# A minibinder against a SnoaL-like protein from Nocardioides

The binder covered a patch of this SnoaL-like domain-containing protein where aromatic and aliphatic side chains from a helix, several strands and their loops lay beside a rim of acidic residues.

Target sequence: MAETVQLLTTYAESIATRDWTRLRAVLADTTVVTLLHTGEQYDADGFVAFNRDYDGGWVFTADEVVDGGERGVLRAHVELEGETFHVATFASLDATSDRLTDLVEVWTEAVSPHPARG

Starting binder, 94 residues: VPEAKTLEEVIEAFLEFYRQFDGSPQSYAQKFNKAAPLLAQAVRLGYTEDDLRREFARVYDERYGPDPSVTEGDKERAEQRLRRIYRKVKEELQ

In silico complex, binder last:
Amino acid sequence: MAETVQLLTTYAESIATRDWTRLRAVLADTTVVTLLHTGEQYDADGFVAFNRDYDGGWVFTADEVVDGGERGVLRAHVELEGETFHVATFASLDATSDRLTDLVEVWTEAVSPHPARG
Amino acid sequence: VPEAKTLEEVIEAFLEFYRQFDGSPQSYAQKFNKAAPLLAQAVRLGYTEDDLRREFARVYDERYGPDPSVTEGDKERAEQRLRRIYRKVKEELQ
Repeated sequence: MAETVQLLTTYAESIATRDWTRLRAVLADTTVVTLLHTGEQYDADGFVAFNRDYDGGWVFTADEVVDGGERGVLRAHVELEGETFHVATFASLDATSDRLTDLVEVWTEAVSPHPARG
Repeated sequence: VPEAKTLEEVIEAFLEFYRQFDGSPQSYAQKFNKAAPLLAQAVRLGYTEDDLRREFARVYDERYGPDPSVTEGDKERAEQRLRRIYRKVKEELQ
């Protein structure tokens, strides 16, 4: 029995350990990944390449996986070159393949509070 | 012949890379790869971090000074990133 939370946990571990074969295995063959912050879309293979092909000593850390039943959310962050980046990744269970599908994610950099508010 | 860039030109190029930055680590990695060789040239020419801070303030204000939507916080964040890249490049050149 595959659950979205378990698949998202494996998803996050795969990225954190740079296990691209394992990352590909949790994505349904028909999935589309949408990046909200740019409007870019990738198929499963393209999204694996997107995560694999950027340089630096980045460190991916899963912070939280939210169980919404068939749809879940991973909250994670990346440390890269002294910078912090946050991501929310939404994914659904594809019951046919027992893999993740319909991924939507958004990245942002960590910034200081706006001077007018802090 | 490899060009020596002025510190003003290095900072202008850095600010242009930052205009294109989308807030993701993938975009940051791309911009660092473009900025790092320019900062290496500044290190080789003997520019100090204090030189960077002073010239950054001048160039930034010239580029954005009439724009009221740009805040002091925006300027500080950009400067901190420039200086962070400079420190990493300087360490790598040792």

At the outset, the binder's second helix rested against target Phe50, Tyr54, Val78, Leu80, Phe85 and Trp107, while its fourth helix presented basic side chains to target Glu81, Glu83 and Glu109. All structures and outcomes here were computed, not measured. Each candidate carried one or two swaps in the binder and was compared with the template, meaning the best design up to that point.

## The acidic rim and the aromatic patch

R77Y/R81I was probably a far worse binder, going by the prediction. In the binder's fourth helix, Arg77 had leaned on target Val111, and Arg81 had formed salt bridges with target Glu83 and Glu109. The candidate had no reliable docked structure. Removing positive charge opposite those glutamates was a plausible cause, though the swaps could not be judged separately. The starting design remained the template.

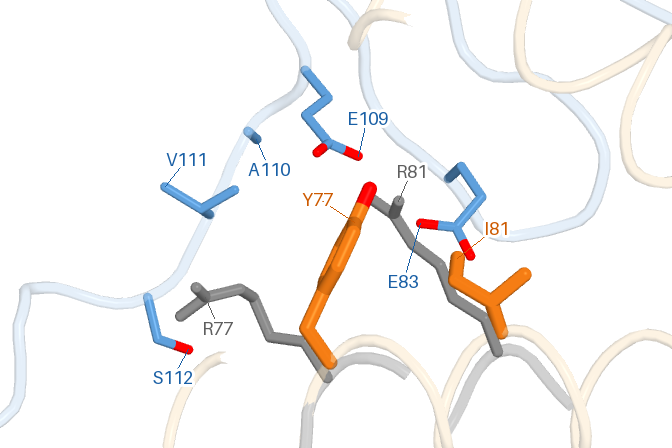
R77Y/R81I overlaid on the template's pose near target Glu83, Glu109 and Val111, with old side chains in gray, new ones in orange and target residues in blue. Here and below, any dashes link polar atoms that lie close in one sampled model; a bond that most other predictions lack is treated as absent in the text.

Q26G was predicted to make the binder hold the target less well. Gln26, in the second helix, had lain against target Phe50 and Tyr54, and with glycine there the model could not settle on a placement. Glycine offers those rings no side chain and tends to loosen helices, so either effect may have mattered. The swap was dropped.

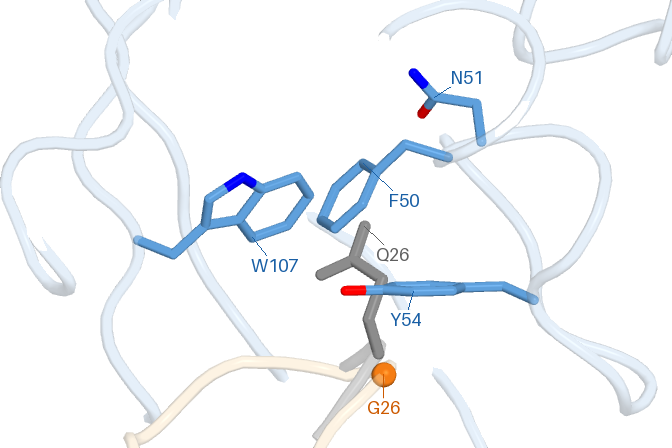
Q26G beside target Phe50, Asn51, Tyr54 and Trp107.

The D22R/K31L variant looked like a worse binder than the template in the model. Binder Asp22, in the loop before the second helix, had touched target Thr38, whereas arginine only grazed target His37 and Glu109. Binder Phe21 lost its contacts with target Phe85 and Glu109, and binder Gly23 rearranged its hydrogen bonds. Position 31 made no lasting contact with either side chain, so a disturbed loop seemed the likelier explanation. Neither swap was kept.

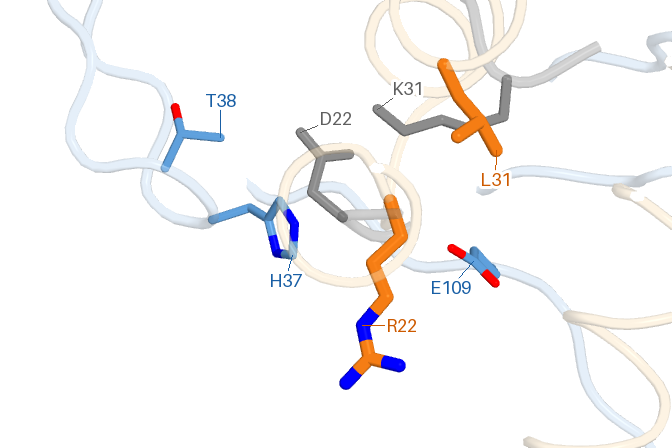
D22R/K31L, with target His37, Thr38 and Glu109.

A4P/F32R came out as a probable improvement in predicted binding. Binder Phe32, in the second helix, had only brushed target Glu81. Arginine formed salt bridges with target Asp55 and Glu81 and a hydrogen bond to the Asp55 backbone, suiting this acidic spot. Binder Tyr28 also gained a hydrogen bond to Glu81, although binder Phe21 lost its packing. Position 4 stayed off the interface, so the contacts pointed to Arg32 without isolating it. Both swaps entered the template.

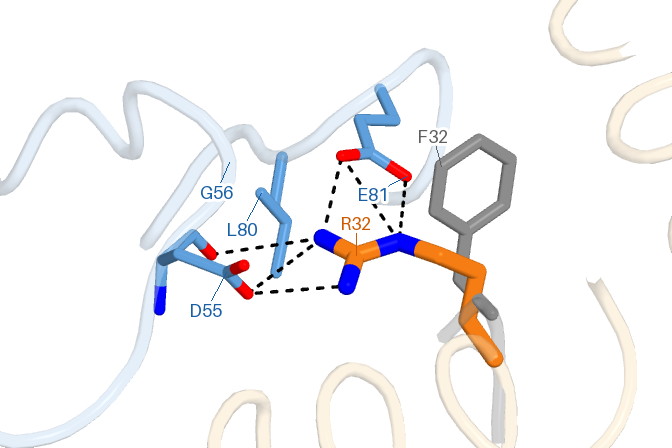
F32R among target Asp55, Gly56, Leu80 and Glu81.

## The second helix and its surroundings

S24K/P25L made the binder engage the target far less well, according to the model. Binder Ser24 had sat against target Trp107, and Pro25, at the start of the second helix, had nestled among target Tyr54, Val78, Phe85 and Trp107. No dependable pose emerged. Larger side chains may have crowded this site, and losing proline may have changed how the helix began. The pair was discarded.

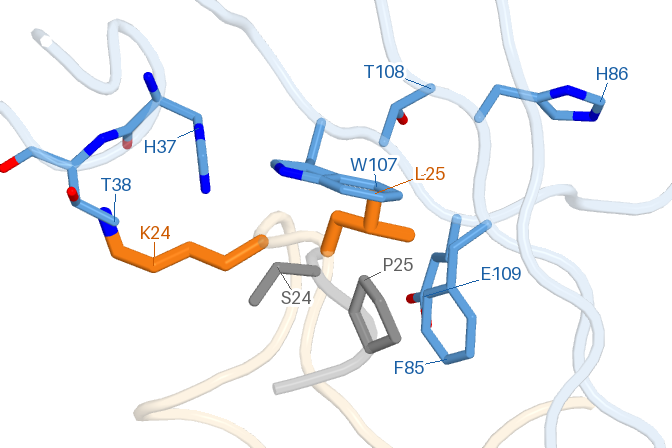
S24K/P25L overlaid on the template's pose near target Phe85, Trp107 and Glu109.

The V10F variant was modelled as a better binder than the template. Position 10, in the binder's first helix, had no steady contact with the target before or after. Elsewhere, binder Phe21 regained target Phe85 and Glu109, the backbone of binder Pro68 hydrogen-bonded to target His114, and binder Tyr28 lost its hydrogen bond to target Glu81. The larger ring may have adjusted the binder's internal packing, but the contacts did not establish that. Phe10 was carried forward.

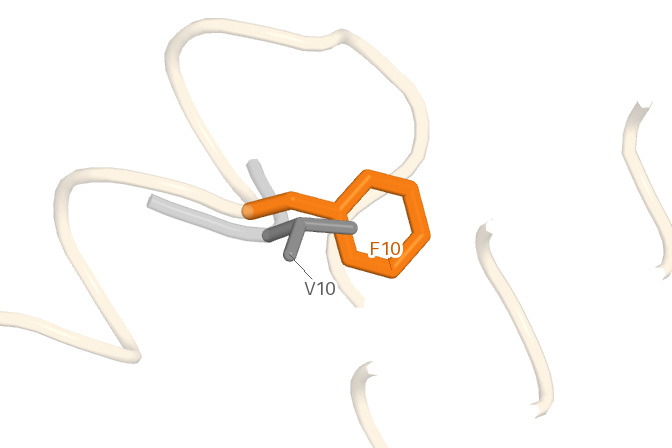
V10F, with no target residue near enough to be drawn.

Q26N/R84Q probably bound far worse, by the computed comparison. Asparagine shortened the binder side chain that had met target Phe50 and Tyr54. In the fourth helix, Arg84 had formed a salt bridge with target Glu83, touched target Glu81 and Gly82, and hydrogen-bonded to the Glu81 backbone. Neutral glutamine could not supply that charge. The docking became uncertain, either swap could have been responsible, and the template stood.

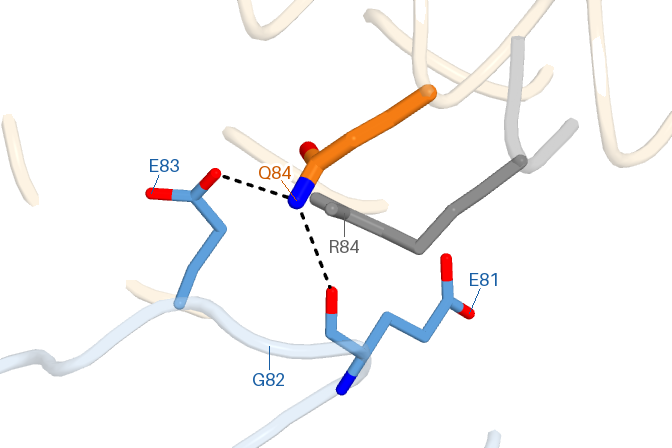
R84Q beside target Glu81, Gly82 and Glu83.

Q26E/Y28I was expected to weaken binding greatly. Binder Tyr28 had spread across target Leu80, Glu81, Glu83 and Phe85, an area that isoleucine would struggle to cover. Glutamate at position 26 kept glutamine's shape but would bring a negative charge against target Phe50 and Tyr54. These remained inferences, since the candidate could not be placed with confidence, and it was set aside.

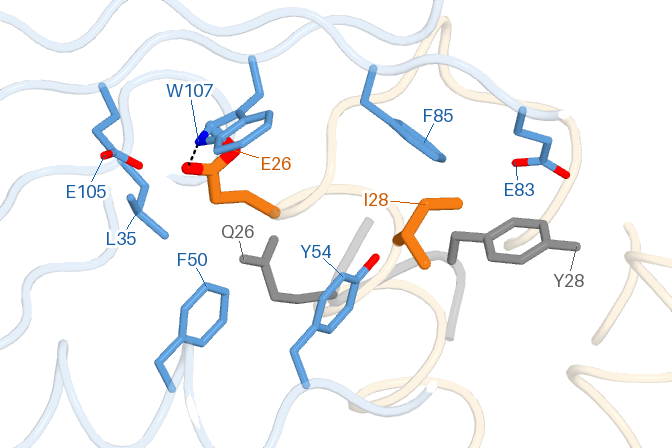
Q26E/Y28I, with target Phe50, Tyr54, Glu83, Phe85 and Trp107.

The Y28N/T71Y variant looked like a much poorer binder than the template in the prediction. It removed the same broad ring from binder position 28 and enlarged Thr71, a binder loop residue that had touched target His114 and Pro115. Again there was no trustworthy pose, and the template was unchanged. Poor results with both isoleucine and asparagine suggested that Tyr28 mattered, although each came with a second swap.

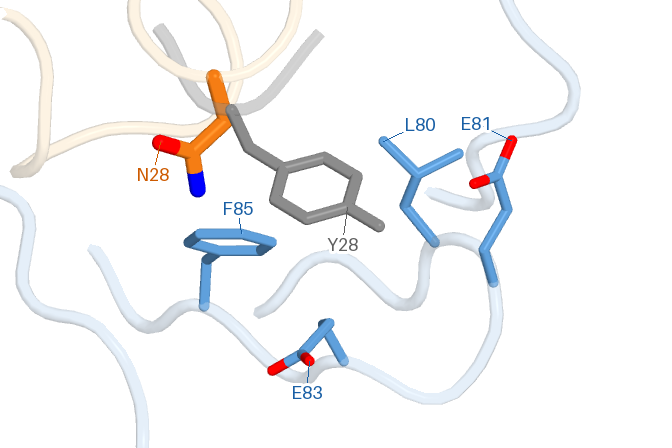
Y28N beside target Leu80, Glu81, Glu83 and Phe85.

S24Y/P25N was probably a far weaker binder, on the model's estimate. It put a bulky ring where binder Ser24 had met target Trp107, and a polar amide where binder Pro25 had fitted among hydrophobic side chains. The binding arrangement was unresolved and the pair was rejected. As with leucine, the loss of proline's compact, rigid ring may have contributed.

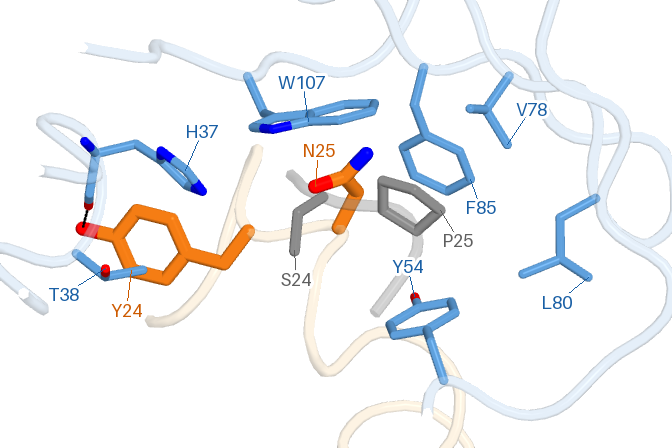
S24Y/P25N, with target Tyr54, Val78, Phe85 and Trp107.

## The Asp55 and Glu81 edge

S24A/R32L was predicted to make the binder much worse at gripping the target. Alanine removed the binder's hydroxyl beside target Trp107, and leucine could not reproduce Arg32's salt bridges to target Asp55 and Glu81. No convincing complex was obtained. The starting design had docked with uncharged Phe32, so lost charge alone might not explain this. The template stayed.

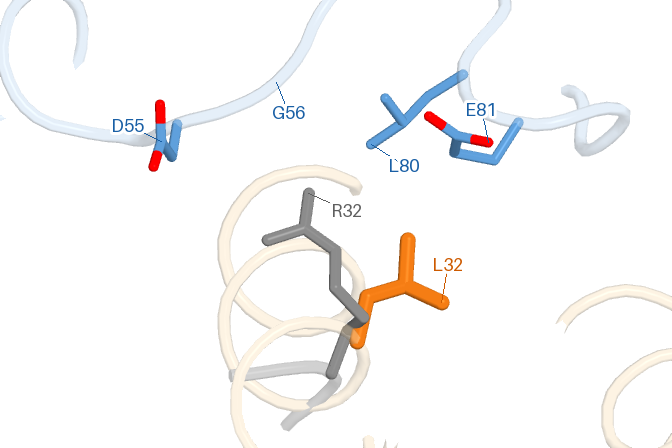
R32L near target Asp55, Gly56, Leu80 and Glu81.

The Q26L/R32A variant appeared, computationally, to be a far worse binder than the template. Alanine gave up those same salt bridges, while leucine replaced binder Gln26 against target Phe50 and Tyr54. Leucine might seem suited to aromatic neighbors, but it branches earlier and lacks glutamine's polar tip. With no clear pose, the two effects could not be untangled, and neither swap was retained.

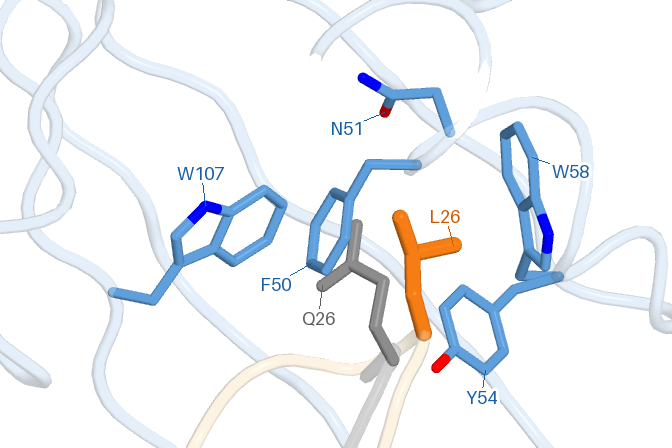
Q26L beside target Phe50, Tyr54, Trp58 and Trp107.

F21H/R32N was probably a worse binder, as modelled. Binder His21 hydrogen-bonded to target Glu109 but lacked phenylalanine's contact with target Phe85. Binder Asn32 hydrogen-bonded to target Glu81 but no longer reached target Asp55. Binder Arg81 and Arg84 also lost their salt bridges to target Glu83, and binder Tyr28 slipped off Glu81. Neutral hydrogen bonds apparently did not compensate for the lost charge pairs, so the template held.

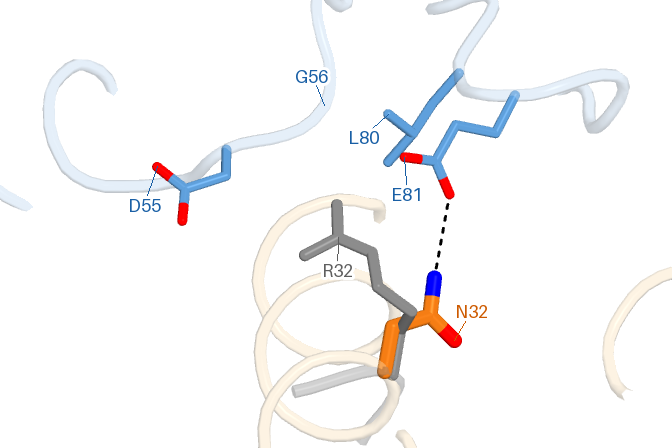
R32N near target Asp55, Gly56, Leu80 and Glu81.

## The loop facing Trp107 and Glu109

S24T/K31L was predicted to make the binder hold the target better. Binder Thr24 kept serine's contact with target Trp107, retaining a hydroxyl and adding a methyl group that may have improved the fit. Leu31, like the lysine, made no steady contact. Binder Gln26 gained a hydrogen bond to the backbone of target Phe50, and binder Arg81 settled against target Glu83. Meanwhile, binder Gly23 and Pro68 lost backbone hydrogen bonds, and Tyr28 stopped touching target Glu81. Both swaps joined the template, with their separate contributions unknown.

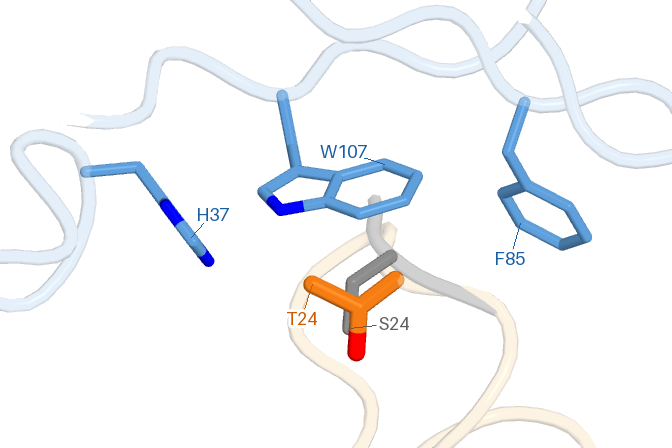
S24T beside target His37, Phe85 and Trp107.

The Q20S/F21M variant looked like a better binder than the template in the calculation. Binder position 20, in the first helix, remained clear of the target. Met21 only skimmed target Glu109, where phenylalanine had rested on both Glu109 and Phe85. However, binder Asn33 gained a hydrogen bond to target Asp55, and binder Arg77 a salt bridge to Glu109. A subtle repositioning may have helped, since the swapped residues' own contacts did not explain the gain. Both were adopted.

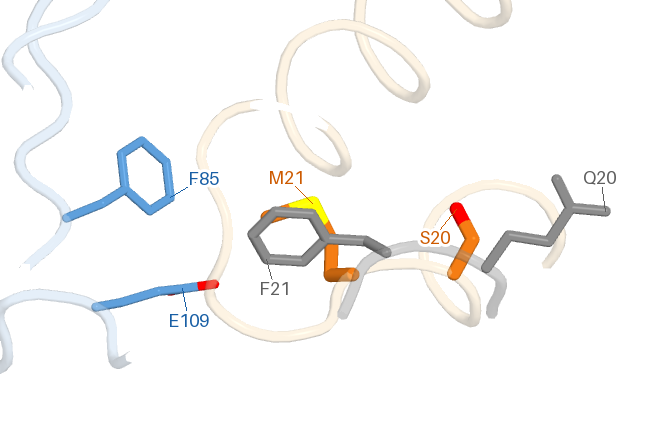
Q20S/F21M, with target Phe85 and Glu109.

D22L/R77K was probably a far worse binder, judging by the prediction. Binder Leu22 kept the backbone hydrogen bond to target His37 and the contact with target Thr38. It shed aspartate's like-charge proximity to target Glu40, but also its packing on His37. Binder Lys77 paired with target Glu83 and hydrogen-bonded to the backbone of target Ala110, giving up arginine's contacts with target Glu109 and Val111. Binder Asn33 lost its bond to target Asp55, while binder Tyr28 and Thr71 gained contacts. These trades did not clearly account for so large a drop, and the pair was dropped.

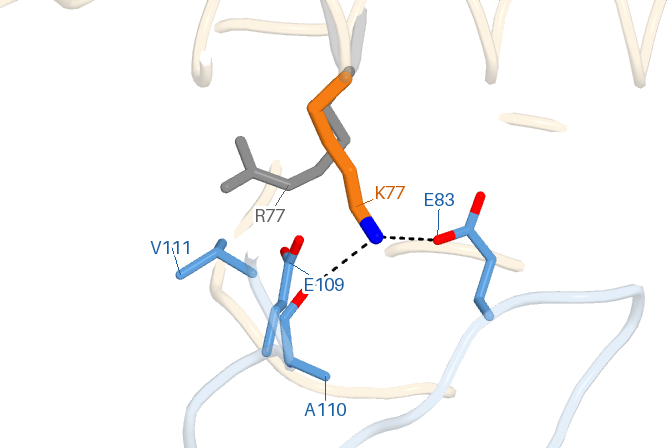
R77K near target Glu83, Glu109, Ala110 and Val111.

## What this surface wanted

The best design overall carried A4P/V10F/Q20S/F21M/S24T/K31L/F32R. It had a confidently modelled interface and was predicted to bind far better than the start.

Final sequence: VPEPKTLEEFIEAFLEFYRSMDGTPQSYAQLRNKAAPLLAQAVRLGYTEDDLRREFARVYDERYGPDPSVTEGDKERAEQRLRRIYRKVKEELQ

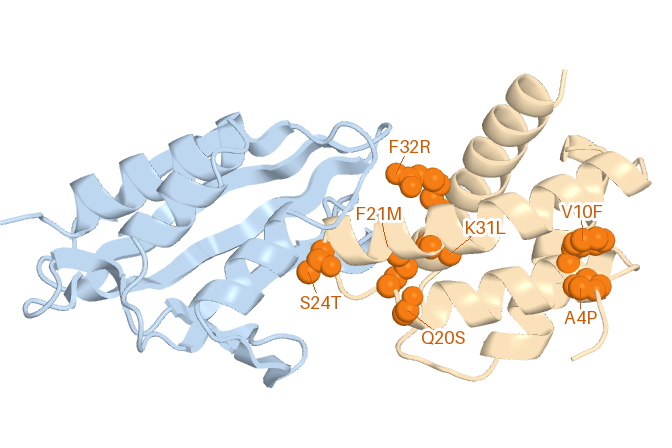
The final complex, with the target in pale blue, the binder in pale orange and the side chains that differ from the start as orange spheres.

At the center, the predictions favored a compact Pro25 among the target's hydrophobic side chains, Gln26 against target Phe50 and Tyr54, and a broad Tyr28 ring over target Leu80 and Phe85. Small Ala29 fitted beside target Tyr54. In the binder's preceding loop, they favored a small hydroxyl-bearing residue at 24 against target Trp107, and Asp22 against target His37 and Thr38. Position 21 did not need an aromatic ring.

Around the rim, they favored arginines: binder Arg32 for target Asp55 and Glu81, Arg77 for Glu109, Arg81 for Glu83 and Glu109, and Arg84 for Glu83. Binder Asn33 added a hydrogen bond to Asp55.

The changes to avoid, by these predictions, were replacing binder Pro25, Gln26 or Tyr28, putting bulky residues at 22 or 24, and neutralizing the arginines. Even lysine at 77 was not a safe assumption. Most of this evidence came from paired swaps, and among these cautions only the one about Gln26 rested on a single swap.